# A minibinder against a Bacillaceae plasmid replication-relaxation protein

The target is a Bacillaceae protein involved in plasmid replication-relaxation.

Target sequence: MEEYLNVYKDGENIYYLNSKGREAVNCLKVRKKTTTIEHYLMRNYLYITLGCPANWRNEIQIINGKDKDKIICRTDALIDNSGAYTIIEVDNEQKMNENIKKIDRYRELIKRKAFGRFASVPKFIWITKTEYRRNELLKASEGLNVTVYLLSDFKNRGK

Starting binder: SNKFEYTTIYAIDQPPPTEEELRRAGEETLRRYEAARRREGLPPSDDPVPFTIKGAIVYVRRKKQ

The predicted pose of the binder on its target:
């Protein structure tokens, strides 16, 4: 709880929530704001750990297809290295079944070769809270290029 | 429109390109790409071709009929 109080009042936070995110945390719904803040903190830990890449873009949506064949994937972030993509996903408190469905949508995009020949197989980086969740994500992602970090991997670092 | 397949990659805080915008820019992109390949003596390619419109990255290819 104390780790979230400065975000509501100080305008500065440890992981540089955007100005709209800082204004939103002044909301009186503390539990909802706490979950949202933790999601952004987890994403920011990855951003910092990966060296603050200049080609990192937050909240990217990918649409392929039309009507009943339409696939929509919303990434927490995407790193675009000249069409070689790394997709960033944060698993805070989502139902694992929804994560599995998202992974299946990414598999279908890859099967369709939606990004061209060389960019049709993106890399994936997840951050999650527990070893159990990491194992479930790895199992669901079999055959994909996936790395899964635990939040504890970052909280124990001094920077 | 039903002749083409698109993949659109864009920031969620911006409107995606409209279907007509995708069709117009996509047709032109494919036409230029195909012409350039013919001038270089290269075989036809079915790979999606990238272009940018309104800050979105789009990949377009012809659907097989």
């Amino acid at each position: 709880m104390e780790e979230y109080l400065n975000v509501y009042k100080d305008g500065e936070n440890i992981y540089y929530l955007n100005s709209k995110g800082r204004e939103a945390v002044n909301c009186l719904k503390v539990r909802k704001k706490t979950t949202t803040i933790e999601h952004y903190l987890m994403r920011n830990y990855l951003y910092i750990t990966l060296g603050c890449p200049a080609n990192w873009r937050n909240e990217i949506q990918i649409i392929n297809g039309k009507d009943k064949d339409k696939i929509i994937c919303r990434t927490d972030a995407l790193i675009d290295n000249s069409g070689a993509y790394t997709i960033i996903e944060v698993d805070n408190e989502q139902k694992m079944n929804e994560n599995i469905k998202k992974i299946d949508r990414y598999r279908e995009l890859i099967k369709r070769k939606a990004f061209g020949r060389f960019a049709s197989v993106p890399k994936f980086i997840w951050i999650t809270k527990t070893e159990y969740r990491r194992n479930e994500l790895l199992k669901a992602s079999e055959g994909l290029n996936v790395t899964v970090y635990l939040l504890s991997d970052f909280k124990n670092r001094g920077k | 429109s039903n002749k083409f397949e698109y993949t659109t990659i864009y920031a969620i805080d911006q409107p995606p390109p409209t279907e007509e915008e995708l069709r117009r820019a996509g047709e032109e992109t494919l036409r230029r790409y195909e012409a350039a390949r013919r001038r270089e003596g290269l075989p036809p390619s079915d790979d999606p071709v990238p272009f940018t419109i309104k800050g979105a990255i789009v990949y377009v290819r012809r659907k097989k009929q």

All structures and effects on binding here are a model's predictions, and none has been measured.

## Strand 3 and helix 1

Trial 1 makes R61->N in the starting binder, the first reference. Binder R61 hydrogen-bonds to the backbone of target R112. The prediction reads as a loss in affinity. N61 makes no lasting contact, probably because it is too short, and binder Y6 also loses its backbone hydrogen bond to target N64.

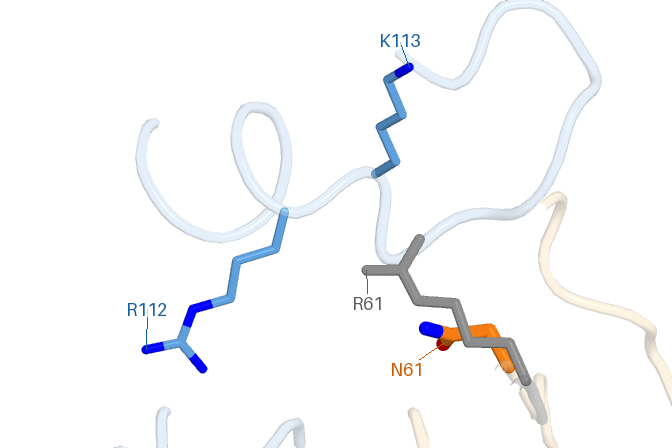
R61->N near target R112 and K113, with the old side chain gray, the new one orange and target residues blue. Each close-up shows one of several predicted models, with close polar atoms joined by dashes; the discussion ignores those that don't recur across predictions.

Trial 2 is E19->D, at a helix residue that forms a salt bridge with target K66. The mutation is predicted to be neutral for binding, and the reference stays. The bridge disappears, as do contacts from binder Y6 to target N64 and binder D47 to target R117, so these seem to contribute little.

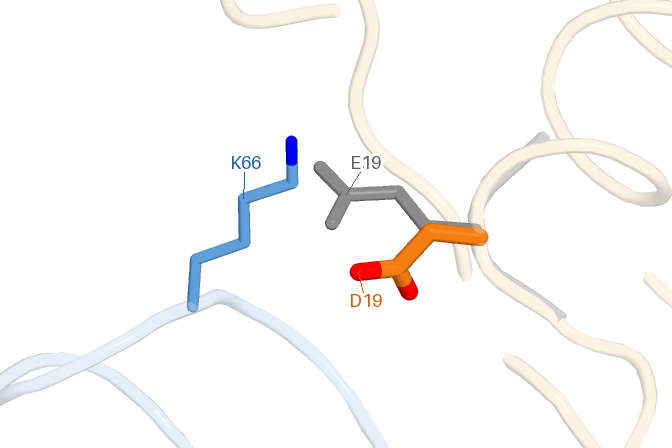
E19->D near target K66.

## Strand 1

Trial 3 combines I9->M and A11->M. Binder I9 rests against target I62, Y85 and F115, while A11 only grazes target R57, E59 and I60. For this variant, the modelled interface binds worse. M11 now leans on I60, and M9 keeps I62 and Y85 but loses F115. Flexible methionine may fit less snugly than isoleucine, though either mutation could be responsible.

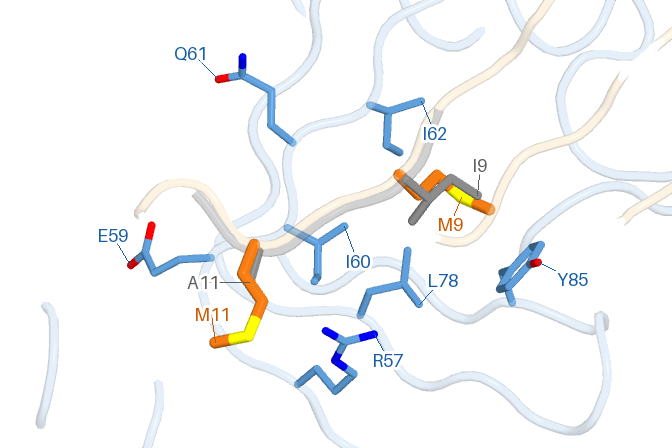
I9->M and A11->M with target I60, I62, Y85 and their neighbors.

Trial 4, E5->Q, removes the charge from a residue that hydrogen-bonds to target N64. Following the mutation, the computed complex is about equally stable, so the reference stays. Q5 touches N64 without the hydrogen bond, suggesting that the glutamate's bond is worth little. Elsewhere, binder R61 contacts the like-charged target K113, and binder D47 leaves target R117.

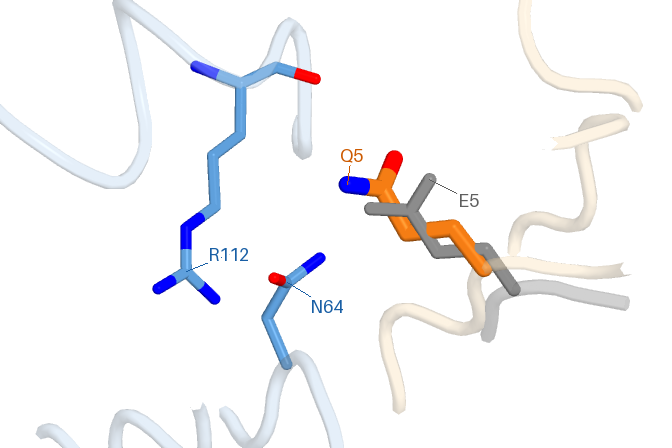
E5->Q near target N64 and R112.

Trial 5 is T7->W. Binder T7 hydrogen-bonds to target N64 and to the backbone of target A114, against which it also sits. The mutation is predicted to make the design bind far worse. The model cannot place the variant with confidence. A bulky indole probably cannot fit where the small threonine and its hydroxyl do.

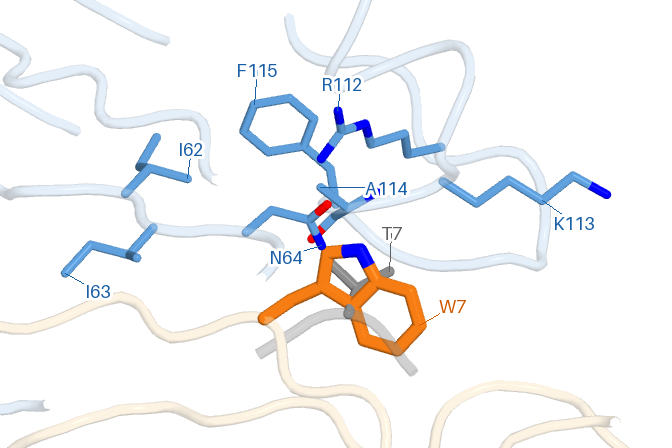
T7->W among target N64, A114, F115 and nearby residues.

Trial 6, E5->D, shortens the side chain that hydrogen-bonds to target N64. With it applied, predicted binding goes up, and the variant becomes the reference. D5 keeps the same bond, so the contacts alone do not explain the gain. A shorter carboxylate may give up less freedom in making it.

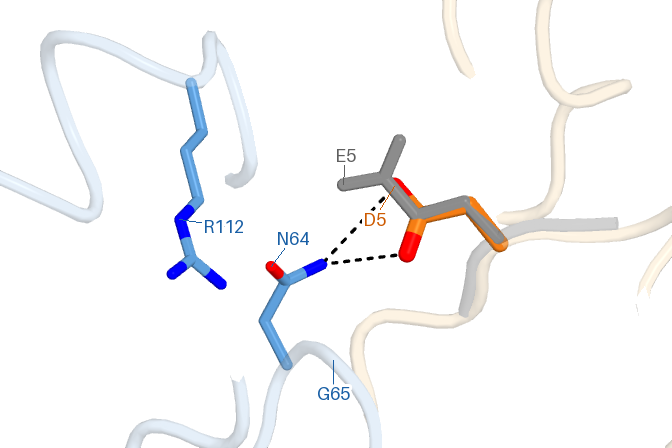
E5->D near target N64, G65 and R112.

Trial 7 is Y10->L. Binder Y10 pairs backbone to backbone with target Q61, makes a further hydrogen bond to it, and lies across Q61 and target I63. The computed result is a large loss in affinity, with no reliable bound arrangement. Leucine lacks both the broad ring and the hydroxyl, which may be what steady the strand pairing.

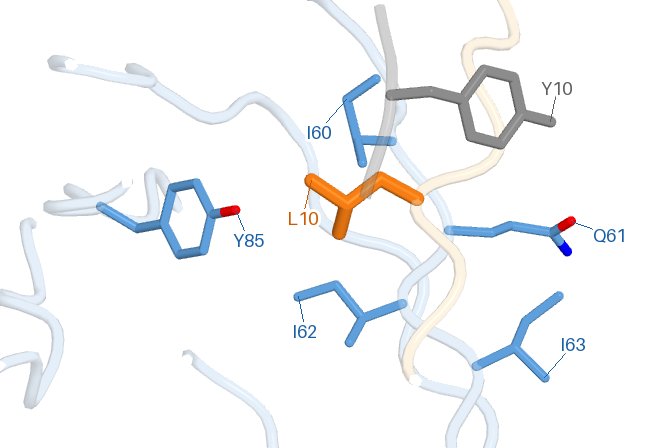
Y10->L beside target Q61, I63 and their neighbors.

## Strands 2 and 1

Trial 8, P50->W, replaces a strand 2 proline that just brushes target R117. It is predicted to be unfavorable for binding. W50 does settle against R117, so the added contact does not account for the result. Losing proline's backbone restraint may cost more than the ring gains.

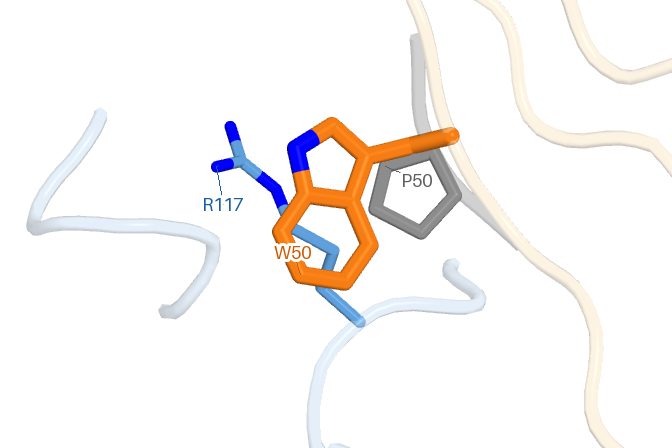
P50->W near target R117.

Trial 9 is I9->W. In the current reference, binder I9 nestles against target I62 and Y85. For this variant, the interface is expected to bind far worse, and no trustworthy placement emerges. The hydrophobic patch seems to have room for a compact side chain but not for an indole.

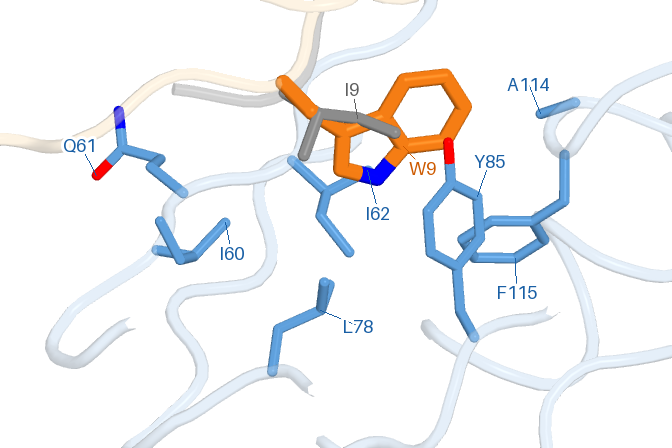
I9->W, laid onto the earlier design's pose, with target I62, Y85, F115 and surrounding residues.

## Strand 3, the loops and their neighbors

Trial 10 combines Y33->W and Y59->S. Binder Y33 has no persistent target contact, while Y59 hydrogen-bonds to target Y85 and lies against Y85, F115 and G116. Following these mutations, the modelled complex is much less stable. W33 only skims target R117, and S59 retains just a faint touch on G116. The vacated tyrosine site is the likelier cause, though neither mutation is tested alone.

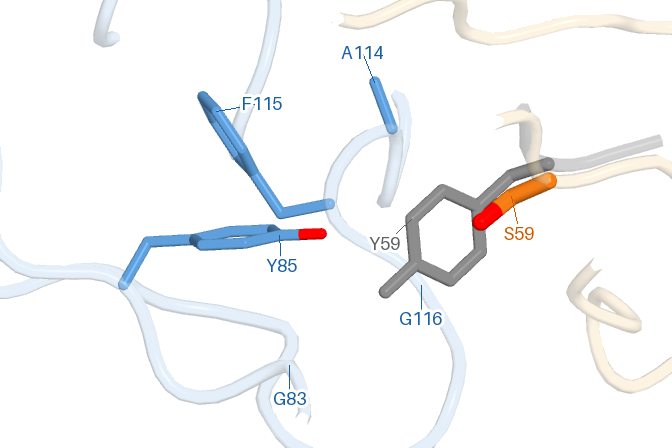
Y59->S near target Y85, F115, G116 and their neighbors.

Trial 11 combines Y6->F and Y59->K. Binder Y6 hydrogen-bonds through its backbone to target N64, and Y59 holds the site at target Y85. The pair makes no real difference to predicted binding and is not kept. F6 preserves the backbone bond. K59 stretches along target Y85 and F115 and hydrogen-bonds to the F115 backbone, so a long chain with a donor at its tip may stand in for tyrosine.

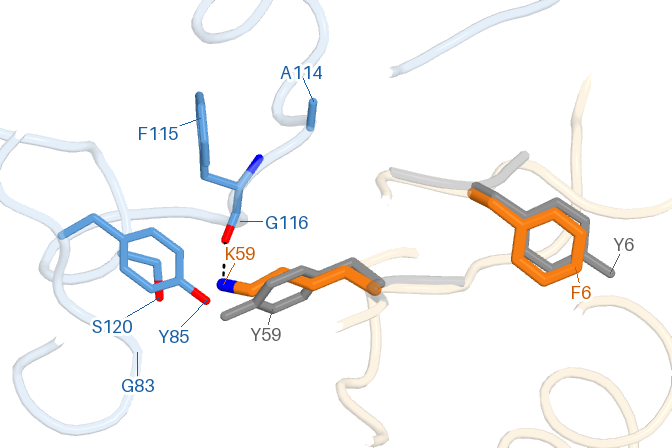
Y59->K and Y6->F, with target Y85, F115, S120 and nearby residues.

Trial 12 combines Y6->L and I12->E. Binder Y6 makes its backbone bond to target N64, while I12 pairs with the backbone of target E59 and contacts E59, Q61 and R74. With both applied, computed binding drops sharply. The backbone bonds survive, and E12 still touches Q61 and gains a salt bridge to R74, but its charge lies close to that of E59. Repulsion and lost nonpolar contact may outweigh the bridge, although L6 could also contribute.

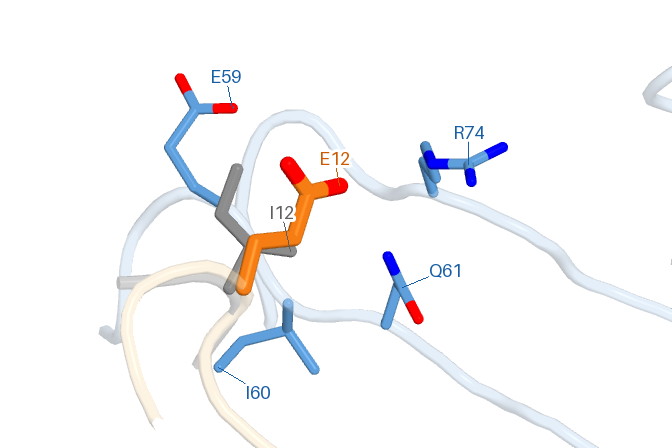
I12->E with target E59, I60, Q61 and R74.

Trial 13 combines D47->G and Y59->F. Binder D47 now only grazes target R117, and Y59 uses its hydroxyl to bond to target Y85. The prediction points to a loss in affinity. G47 makes no lasting contact, and binder R61 comes against target K113. F59 stays on target Y85 and G116 but loses F115 and the hydrogen bond. A need for a donor here would fit the serine and lysine variants too, serine being too short, but a looser glycine loop may share the blame.

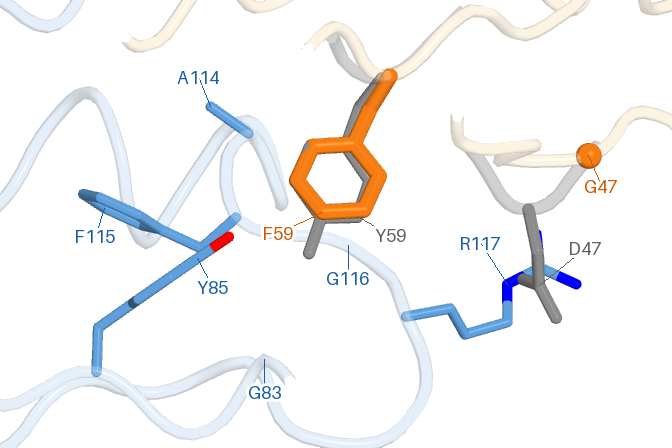
Y59->F and D47->G with target Y85, F115, G116, R117 and their neighbors.

## The start of strand 1

Trial 14, D5->S, replaces the aspartate that hydrogen-bonds to target N64. It is computed to be unfavorable for binding. S5 still makes that bond, so the contacts leave the loss unexplained. Since aspartate beats both glutamate and serine, and glutamine only matches glutamate, short reach and negative charge may matter in combination.

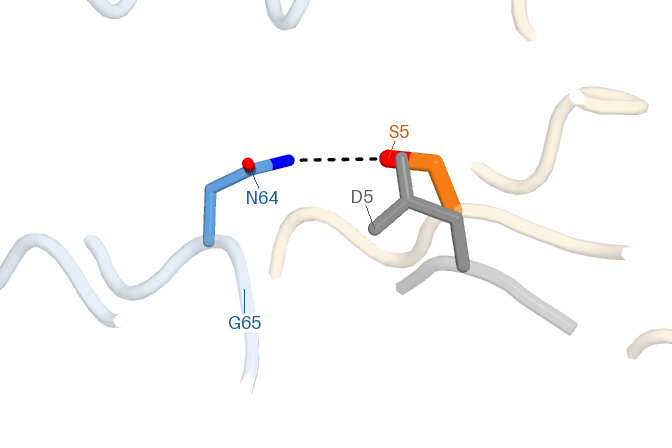
D5->S near target N64 and G65.

Trial 15 combines Y6->F and T8->I. Binder Y6 and T8 both bond through their backbones, to target N64 and I63 respectively. For this variant, the modelled interface binds better, and it becomes the reference with both mutations. The backbone bonds are unchanged, and no new contact explains the gain. More hydrophobic side chains may firm up the strand. Y6->F earlier appeared in a neutral pair, which hints at T8->I without isolating it.

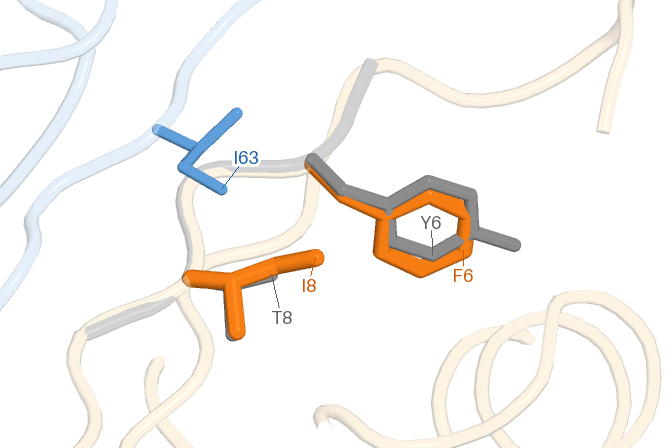
Y6->F and T8->I with target I63.

## Helix 1 and strand 3

Trial 16 applies E19->D to the new reference, where binder E19 still forms a salt bridge with target K66. Following the mutation, the predicted complex is about as stable, and the reference stays. The bridge is lost again, supporting the idea that it is dispensable. Binder G55 gains a backbone hydrogen bond to target R57, while binder T7 sits less closely against target A114.

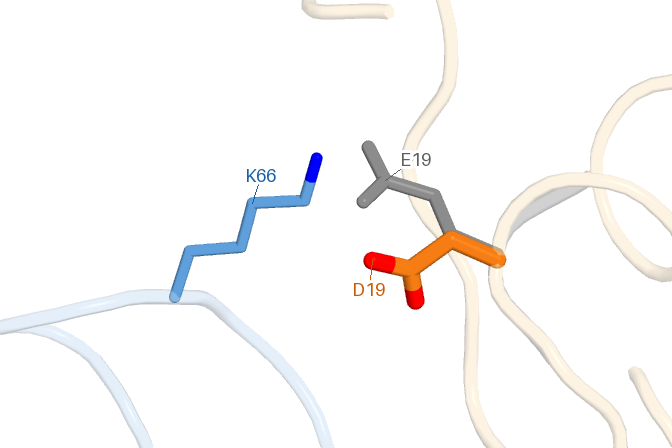
E19->D beside target K66.

Trial 17 is Y33->E, at a helix position with no regular target contact. The mutation is expected to leave binding much as it is, and is not kept. E33 also stays clear of the target, and its charge apparently finds no partner there.

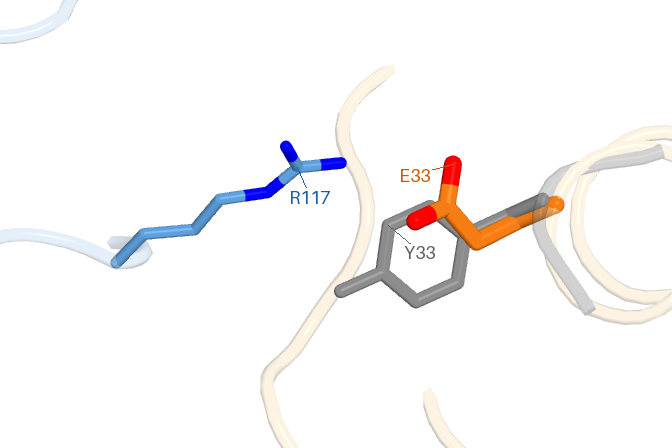
Y33->E with target R117.

Trial 18 is R61->M. Binder R61 now hydrogen-bonds to the backbones of target R112 and K113. With methionine in its place, predicted binding goes down. M61 only brushes R112, and binder T7 loses close contact with target N64 and F115, although binder D47 and P48 gain contact with target R117 and G116, respectively. Methionine has length without donors and asparagine has a donor without length, so the site probably needs both.

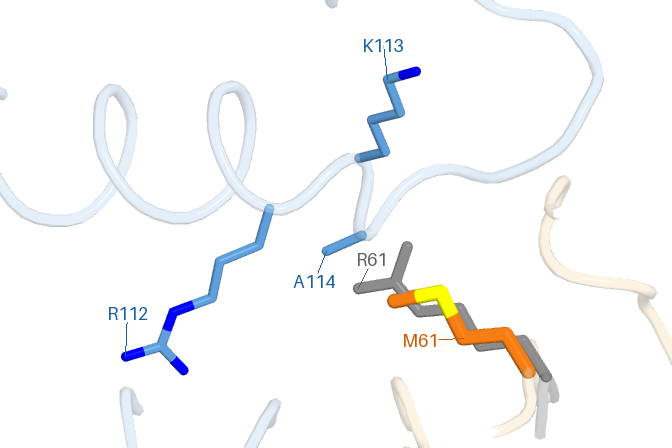
R61->M near target R112, K113 and A114.

## The overall best design

The trial 15 design is best overall, carrying E5->D, Y6->F and T8->I. It is predicted to bind better than the start, with a confidently modelled interface.

Final binder: SNKFDFTIIYAIDQPPPTEEELRRAGEETLRRYEAARRREGLPPSDDPVPFTIKGAIVYVRRKKQ

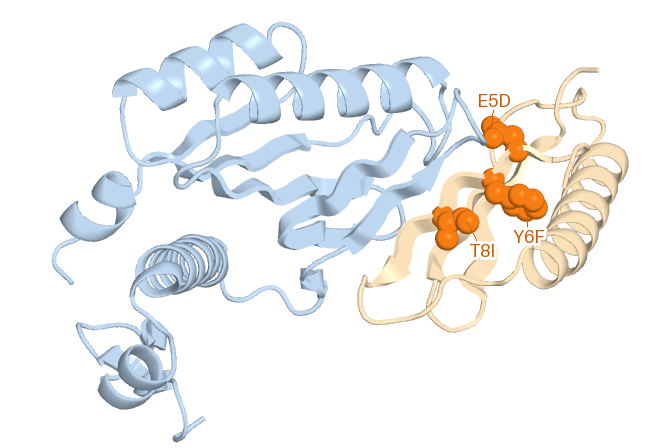
The whole final complex, with the target pale blue, the binder pale orange and side chains that differ from the start as orange spheres.

## What this target wants

The predictions favor a binder strand that pairs with the target from E59 to N64, through the backbones of binder positions 6, 8, 10 and 12. Along it, they prefer aspartate at 5 by target N64, small polar threonine at 7 by N64 and A114, compact isoleucine at 9 against I62 and Y85, and tyrosine at 10 over Q61 and I63. F6 and I8 are favored as a pair, and I12 appears to suit the surface at target E59, Q61 and R74.

On binder strand 3, the predictions favor long side chains that donate hydrogen bonds: tyrosine, or possibly lysine, at 59 by target Y85 and F115, and arginine at 61 for the backbone of target R112 and K113. The salt bridge from binder 19 to target K66 looks optional, and binder 33 tolerates glutamate.

They disfavor tryptophan at binder 7, 9 or 50, leucine at 10, and side chains at 61 that lack reach or donors. On the weaker evidence of paired mutations, they also argue against serine or phenylalanine at 59, methionines at 9 and 11, and a negative charge at 12 beside target E59.